# Tuning a minibinder against a Paucidesulfovibrio MarR-family regulator

The surface this binder covered was mostly helical: a patch of aromatic and aliphatic side chains, bordered by a loop and by a helix bearing acidic and polar groups. It belonged to a MarR-family DNA-binding transcriptional regulator from Paucidesulfovibrio. Nothing was measured, and every structure and binding effect here was a model's prediction.

Target sequence: MRDKQEVAAEALGEAFDRLHSPGYWSNLLARRFFVRLSHQLQQMGLCAGQFGPLVWLWERDGRTQAELCRCLSVDQSTMARTLTRMERDGLIRREPDPEDRRRALVHLTDKARDLEERALDVAHNVNREAFFGLSREEAELFFRLARRMIANLNNLEAEP

Starting binder, 77 residues: SDEEFKNPETKAEYRRLKRRLFEIYKEALKAPKKAHDDNGGGEDGEEQLAMSQFLLIFGLADQLSQLRRALRRAERQ

In silico complex, binder last:
Amino acid sequence: MRDKQEVAAEALGEAFDRLHSPGYWSNLLARRFFVRLSHQLQQMGLCAGQFGPLVWLWERDGRTQAELCRCLSVDQSTMARTLTRMERDGLIRREPDPEDRRRALVHLTDKARDLEERALDVAHNVNREAFFGLSREEAELFFRLARRMIANLNNLEAEP
Amino acid sequence: SDEEFKNPETKAEYRRLKRRLFEIYKEALKAPKKAHDDNGGGEDGEEQLAMSQFLLIFGLADQLSQLRRALRRAERQ
């Protein structure tokens, strides 16, 4: 018959073998999503940095670079490099704003317009894959727990 | 590549909900990491910011896909 200390030591070993850090697990999960989503976009000929501007242009074409920077919280130099790359990749075209010739309007090409539904579906499909094998109740619990932890962390920030 | 719904009320609802989603995620992208940008970022800080922004945009894309699917189902009913 095993004594109580031996059983307790085995339980501690099992608990330690599973990392019990929500910071570790949330970061690892985010990295797995990032890798999977980036890879799926790459199969469509899209770089990860191009997706944000595309999503906002699919919503409304003909935005300025300054507007895209504001929508995405990206600095002007980074956005300029991204847009230049997107133009070289045949995703956008830039033309002078008839209302203000000092700036350009960014327009989608037909190539980029034709990608919208598949690209948006990639995000949905990857998220569905992440929940494979989970019940509806387990998925809903995940969202409730995440929201509670975020709310707890936000309250700590509000009490400096 | 606008999604065309045949019911004008469904089309209007789609545009309204889509606009609301874009406003929510535009605000989410403004999160407090601006303070780190002002201090100049190390390489690790730049990687983390890019991943965080990327995943928020994918959250928006997922919800847009779900919205289109739900409204298409409702219009067929």
């Amino acid at each position: 018959m095993r004594d109580k200390q031996e059983v307790a030591a085995e339980a501690l070993g099992e608990a330690f073998d599973r990392l019990h850090s929500p910071g570790y697990w949330s970061n690892l999960l985010a990295r797995r999503f990032f890798v999977r989503l980036s890879h799926q976009l790459q199969q469509m000929g899209l770089c990860a940095g191009q997706f944000g501007p595309l999503v906002w242009l699919w919503e409304r074409d003909g935005r300025t670079q300054a507007e895209l920077c504001r929508c995405l919280s990206v600095d002007q130099s980074t956005m300029a490099r991204t847009l230049t790359r997107m133009e070289r990749d045949g995703l956008i075209r830039r033309e002078p704003d008839p209302e203000d010739r000092r700036r350009a309007l960014v327009h989608l090409t037909d190539k980029a317009r034709d990608l919208e539904e598949r690209a948006l579906d990639v995000a949905h499909n990857v998220n569905r894959e992440a929940f494979f094998g989970l019940s509806r109740e387990e998925a809903e619990l995940f969202f409730r727990l995440a929201r509670r932890m975020i709310a707890n962390l936000n309250n700590l920030e509000a009490e400096p | 590549s606008d999604e065309e719904f045949k019911n004008p009320e469904t089309k209007a609802e789609y545009r309204r909900l889509k606009r609301r989603l874009f406003e929510i995620y535009k605000e989410a992208l403004k999160a407090p990491k601006k303070a780190h940008d002002d201090n100049g970022g190390g390489e690790d800080g730049e990687e983390q910011l890019a991943m965080s922004q990327f995943l928020l945009i994918f959250g928006l894309a997922d919800q847009l896909s779900q919205l289109r699917r739900a409204l298409r189902r409702a219009e067929r009913q």

The binder engaged the target with two helices. Each trial was built on, and compared with, the best design up to that point, called the parent.

## Trial 1: p.Leu60Val + p.Ser65Thr + p.Gln66Thr

Predicted affinity with p.Leu60Val + p.Ser65Thr + p.Gln66Thr was severely compromised. Binder Leu60, in helix 2, had rested against target Val55 and Trp56, whereas the shorter valine only grazed Val55. Both threonines made new hydrogen bonds, Thr65 to the target's Leu120 backbone and Thr66 to its His124. Lost hydrophobic contact plausibly outweighed those gains, though no change was isolated. The starting design remained the parent.

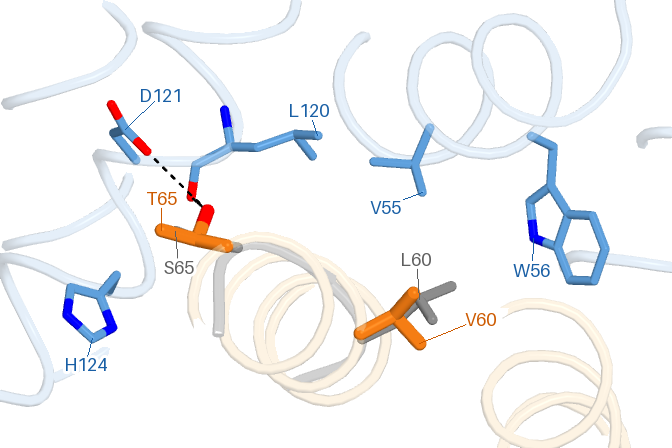
Close-up of p.Ser65Thr + p.Leu60Val with target Val55, Trp56, Leu120, Asp121 and His124, showing old side chains in gray, new ones in orange and target residues in blue. The close-ups each come from a single predicted structure, whose polar contacts are dashed; only those that persist from model to model count as bonds in the text.

## Trial 2: p.Lys26Glu

For p.Lys26Glu, the model reported improved binding. Binder Lys26, in helix 1, had touched only target Cys71. Glutamate kept that contact, lay against target Trp56 and hydrogen-bonded to it. A carboxylate can accept a bond from the indole NH while lysine's amine group cannot, which may explain the gain. Binder Lys33 also formed a salt bridge with target Asp75. This variant became the parent.

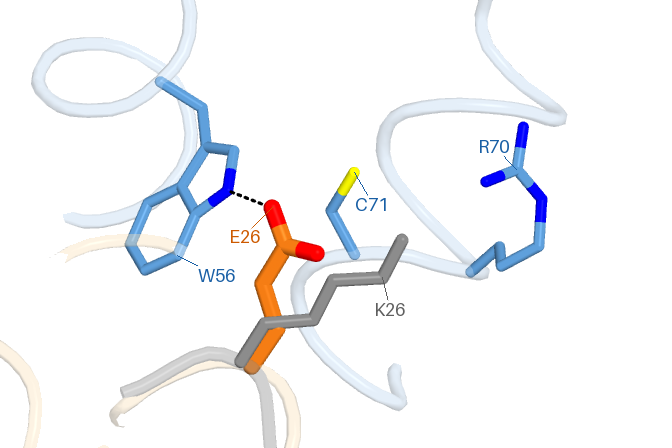
The p.Lys26Glu change with target Trp56, Arg70 and Cys71.

## Trial 3: p.Lys33Tyr + p.Ile57Thr + p.Asp62Trp

Here's what p.Lys33Tyr + p.Ile57Thr + p.Asp62Trp did: it sharply lowered predicted affinity. Binder Tyr33 gave up the salt bridge to target Asp75 and found no lasting partner. In helix 2, the smaller, more polar Thr57 kept target Phe51 and Val55 but lost Gly52, Trp56 and Leu72. Binder Trp62 still touched target His124 and Asn127, without aspartate's hydrogen bonds. Any of these losses could have mattered, and the variant was dropped.

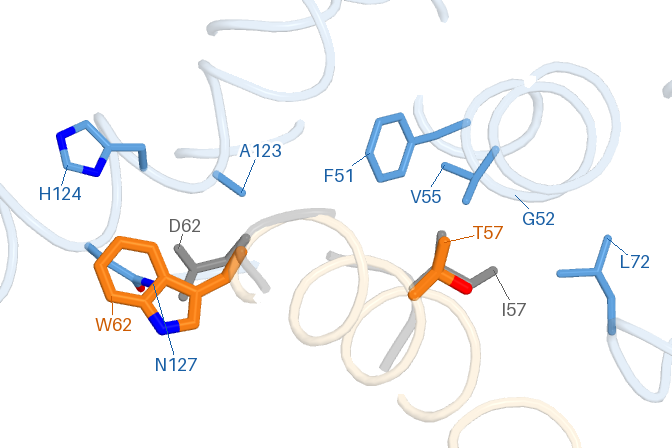
The p.Ile57Thr + p.Asp62Trp changes with target Phe51, Val55, Leu72, His124 and Asn127.

## Trial 4: p.Leu29Ile + p.Phe54Tyr + p.Ala61Ser

In the p.Leu29Ile + p.Phe54Tyr + p.Ala61Ser variant, the modelled interaction was greatly weakened. Binder Phe54 had nestled among target Phe34, Leu37, Ser38, Leu41 and Ala48. Tyrosine hydrogen-bonded to Ser38 but lost Leu37. Binder Ile29 and Ser61 kept their neighbors, although serine brought a hydroxyl beside target Phe51 and Leu120. Stripping water from hydroxyls in such oily surroundings may have been costly. The bridge to target Asp75 also disappeared, and the parent stayed.

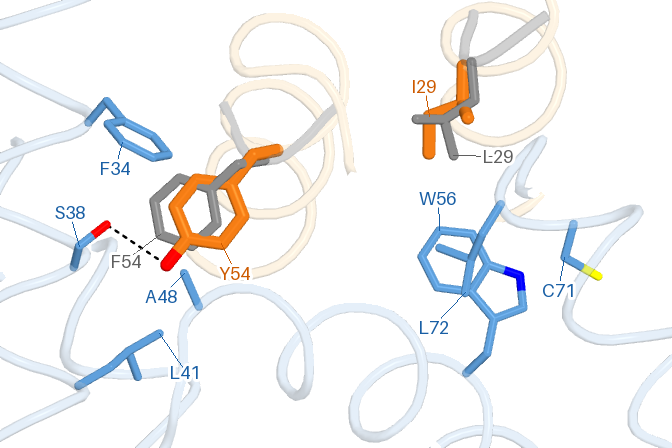
The p.Phe54Tyr + p.Leu29Ile changes with target Phe34, Ser38, Leu41, Trp56 and Leu72.

## Trial 5: p.Asp62Glu

The binder carrying p.Asp62Glu roughly matched the parent in predicted binding. Binder Asp62 had hydrogen-bonded to target His124 and Asn127. The longer glutamate held Asn127 and still touched Ala123, but let go of His124. That suggested the His124 bond was dispensable when the other contacts remained. The change was not kept.

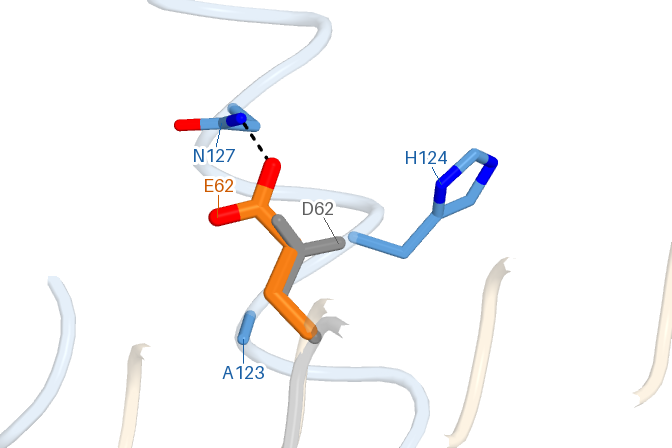
The p.Asp62Glu change with target Ala123, His124 and Asn127.

## Trial 6: p.Gly59Ala

In the modelled complex, p.Gly59Ala was essentially affinity-neutral. Neither residue at this helix 2 position made lasting contact with the target. Alanine usually suits a helix better than glycine, but no benefit showed, so glycine stayed.

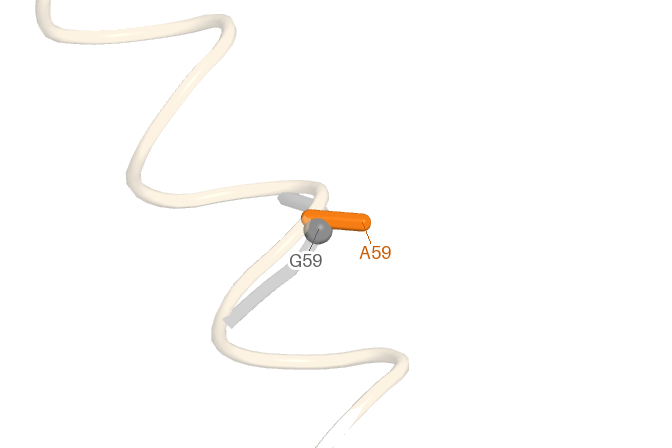
The p.Gly59Ala change, with no target residue near enough to draw.

## Trial 7: p.Gln53Glu + p.Leu55Asp + p.Arg69Leu

Computed affinity for p.Gln53Glu + p.Leu55Asp + p.Arg69Leu was badly compromised. The model could not place this binder reliably, leaving no new contacts to interpret. In the parent, Gln53 had bonded to the target's Ser73 backbone, Leu55 had covered its Ala30, Phe33 and Phe34, and Arg69 had paired with its Asp121. A charge facing those phenylalanines was a plausible culprit, but all three changes disturbed existing interactions. None was kept.

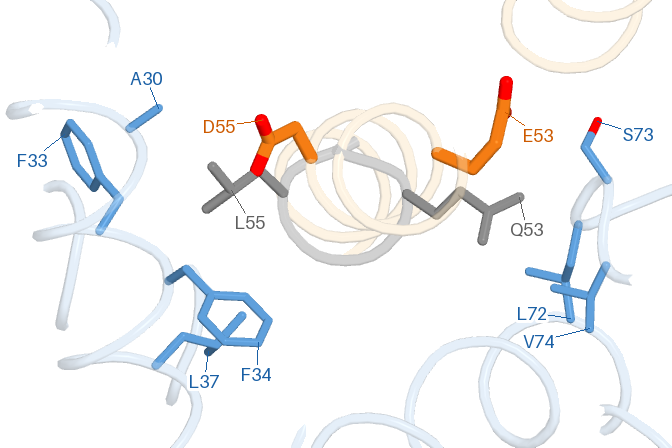
The p.Leu55Asp + p.Gln53Glu changes with target Ala30, Phe33, Phe34 and Ser73.

## Trial 8: p.Leu29Ile + p.Phe54Tyr + p.Ser65Thr

The model's verdict on p.Leu29Ile + p.Phe54Tyr + p.Ser65Thr was impaired binding. Binder Tyr54 now touched target Phe34, Ala48 and Gly49, having lost Leu37, Ser38 and Leu41. Binder Ile29 kept target Trp56 and Leu72, Thr65 again bonded to the target's Leu120 backbone, and the bridge to target Asp75 again vanished. A poor tyrosine fit would explain both this trial and trial 4, but Ile29 accompanied it each time. The parent stayed.

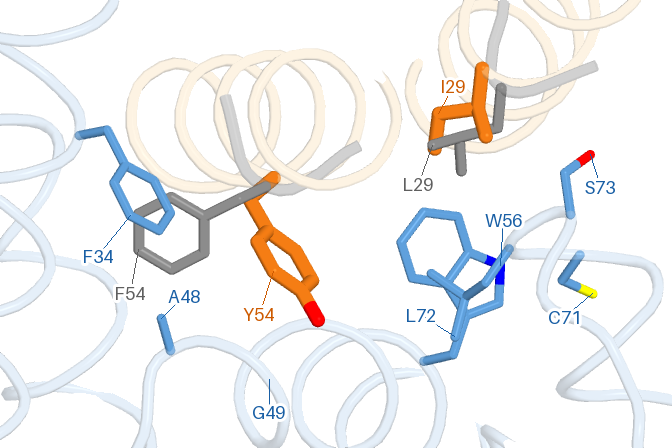
The p.Phe54Tyr + p.Leu29Ile changes with target Phe34, Ala48, Gly49, Trp56 and Leu72.

## Trial 9: p.Phe58Leu

As for p.Phe58Leu, it left predicted affinity about unchanged. At binder position 58, leucine kept target Leu37 and Ala123 while trading Leu41 and Phe51 for Phe33 and Asn127. Binder Phe54 picked up target Phe51. The site apparently accepted a smaller hydrophobic group by redistributing contacts, but phenylalanine was retained.

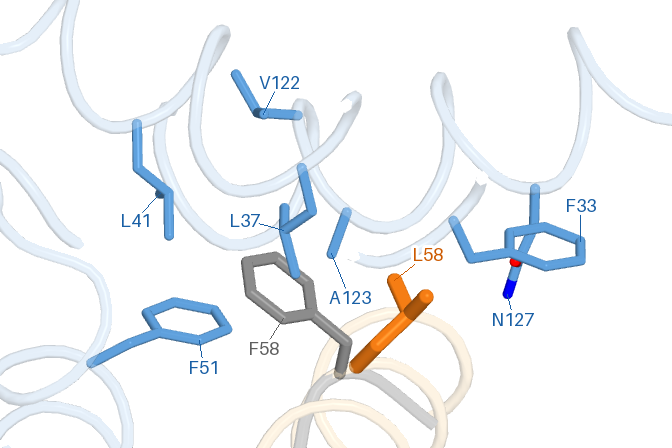
The p.Phe58Leu change with target Phe33, Leu37, Leu41, Phe51 and Ala123.

## Trial 10: p.Thr10Val

With p.Thr10Val, the predicted interaction was preserved. This helix 1 position did not engage the target before or after the swap of a hydroxyl for a methyl. The change was not carried forward.

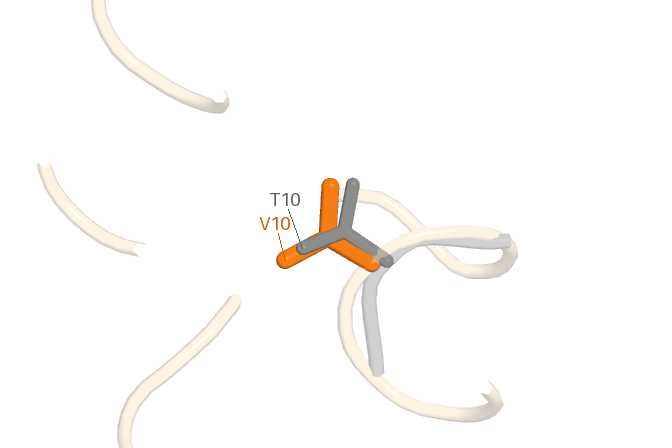
The p.Thr10Val change, with no target residue near enough to draw.

## Trial 11: p.Leu55Lys

The binder carrying p.Leu55Lys fell far below the parent in predicted binding. Lysine kept target Ala30 but lost Phe33 and Phe34, while neighboring binder Phe54 slipped away from target Ser38 and Leu41. This single change suggested that the aromatic patch needed a nonpolar partner, consistent with the aspartate variant in trial 7. Leucine stayed.

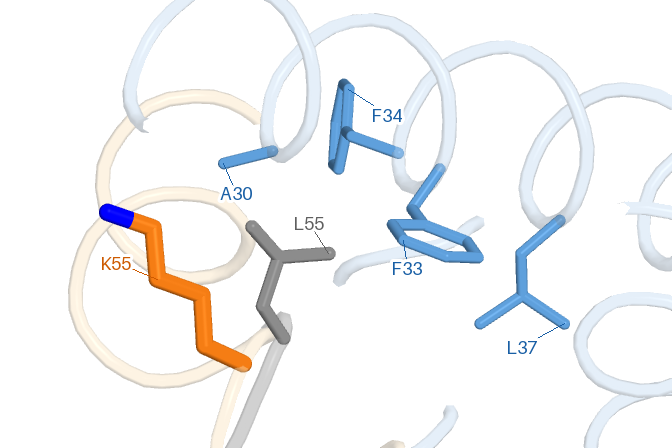
The p.Leu55Lys change with target Ala30, Phe33, Phe34 and Leu37.

## Trial 12: p.Phe54Leu + p.Phe58Arg + p.Arg72Ile

For the modelled complex, p.Phe54Leu + p.Phe58Arg + p.Arg72Ile was strongly affinity-reducing. Binder Leu54 gained target Phe51 but no longer reached Ser38 or Leu41. Binder Arg58 hydrogen-bonded to target Asn127, yet brought charge beside Phe33 and Leu37. Binder Ile72 forfeited the salt bridge to target Glu117. Since leucine had been tolerated at 58, arginine's charge was a likelier problem there than the missing ring, though blame could not be apportioned. The variant was dropped.

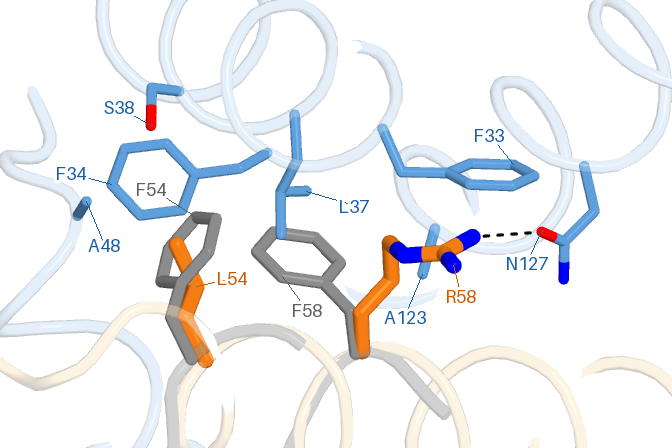
The p.Phe54Leu + p.Phe58Arg changes with target Phe33, Phe34, Leu37, Ala123 and Asn127.

## Trial 13: p.Lys11Arg + p.Asn39Ala + p.Glu75Asp

Predicted affinity with p.Lys11Arg + p.Asn39Ala + p.Glu75Asp was improved. None of these binder positions, 11 and 39 in helix 1 and 75 in helix 2, held a target contact before or after. Binder Gln53 gained a hydrogen bond to the target's Leu72 backbone, but that bond had also appeared in trials 1, 3 and 5. The contacts therefore did not explain the gain. All three changes entered the new parent.

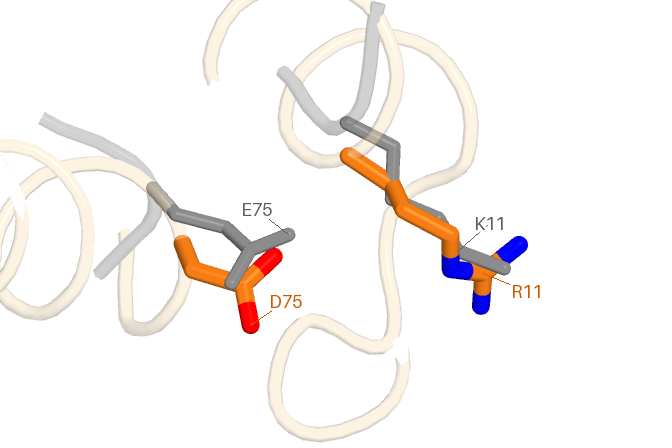
The p.Lys11Arg + p.Glu75Asp changes, with no target residue near enough to draw.

## Trial 14: p.Glu26Gln + p.Ile57Tyr + p.Phe58Leu

For p.Glu26Gln + p.Ile57Tyr + p.Phe58Leu, the model reported heavily impaired binding. Binder Gln26 lost the hydrogen bond to target Trp56 and the contact with Cys71. Binder Tyr57 kept isoleucine's neighbors and bonded to Trp56 itself, though its bulk may have fitted poorly. Helix 1 also lost the salt bridge from binder Arg19 to target Glu59. Leu58 had been neutral alone on the previous parent, so suspicion fell mainly on the other two changes. None was kept.

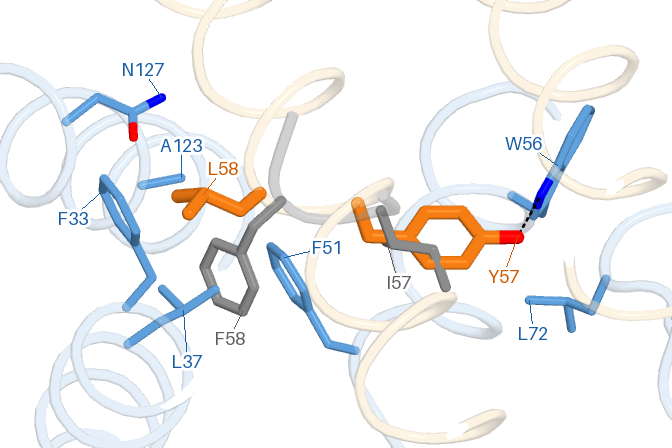
The p.Ile57Tyr + p.Phe58Leu changes with target Phe33, Leu37, Phe51, Trp56 and Leu72.

## Trial 15: p.Gln53Ser

Here's what p.Gln53Ser did: it lowered predicted affinity. Binder Gln53 had hydrogen-bonded to the backbone of target Leu72 and Ser73, where a helix gives way to a loop. Serine made no lasting contact, probably because it was too short to span the gap. The bridge to target Glu59 was also lost, and glutamine stayed.

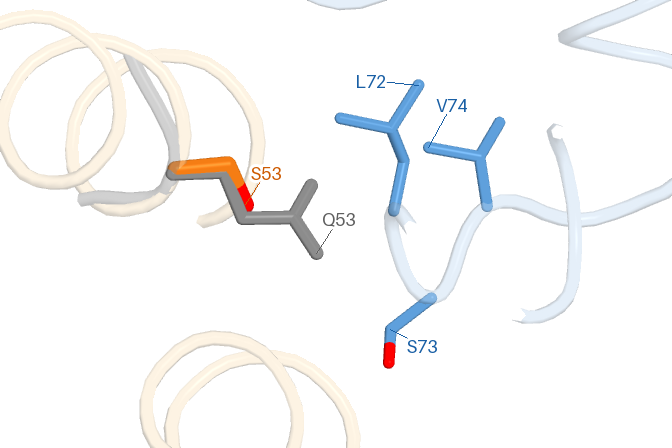
The p.Gln53Ser change with target Leu72, Ser73 and Val74.

## Trial 16: p.Glu26Ile + p.Met51Phe + p.Arg69Leu

In the p.Glu26Ile + p.Met51Phe + p.Arg69Leu variant, the computed interaction was weakened. Binder Ile26 still touched target Trp56 and Cys71 but could not hydrogen-bond through its side chain. Binder Phe51 added target Ala30 to methionine's contacts with Arg31 and Phe34. Binder Leu69 lost the salt bridge to target Asp121 and only brushed His124. The extra nonpolar contact seemingly did not repay the polar losses, and the parent stayed.

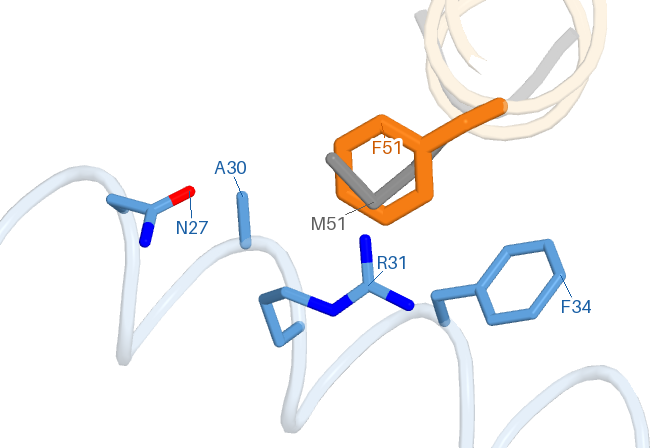
The p.Met51Phe change with target Asn27, Ala30, Arg31 and Phe34.

## The resulting design

The best design came from trial 13 and carried p.Lys11Arg + p.Lys26Glu + p.Asn39Ala + p.Glu75Asp. It was predicted to bind far better than the start, with a confidently modelled interface.

Final sequence: SDEEFKNPETRAEYRRLKRRLFEIYEEALKAPKKAHDDAGGGEDGEEQLAMSQFLLIFGLADQLSQLRRALRRADRQ

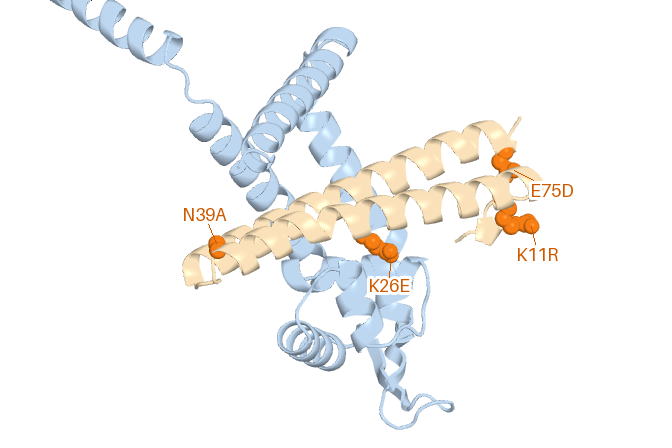
The whole final complex, with the target in pale blue, the binder in pale orange and side chains differing from the start as orange spheres.

## What this target wants from a binder

The predictions favored a nonpolar face on helix 2, with binder Phe54, Leu55, Ile57, Phe58, Leu60 and Ala61 covering the hydrophobic patch that included target Phe33, Phe34, Leu37, Phe51, Val55 and Trp56. Leu55 had the clearest individual support, and position 58 accepted phenylalanine or leucine.

Around that core, they favored polar groups with the right reach: binder Glu26 for target Trp56, Gln53 for the target's Leu72 and Ser73 backbone, and aspartate or glutamate at binder position 62 for target Asn127. Binder Lys33, Arg69 and Arg72 paired with target Asp75, Asp121 and Glu117, respectively, though none was changed alone.

The predictions argued most directly against charge at binder position 55 and a short side chain at 53. Evidence from combined changes also cautioned against charge at 58, hydroxyls at 54, 57 or 61, smaller residues at 54 or 60, and giving up the salt bridges. A new hydrogen bond was no guarantee of better predicted binding when it came with a disturbed hydrophobic core.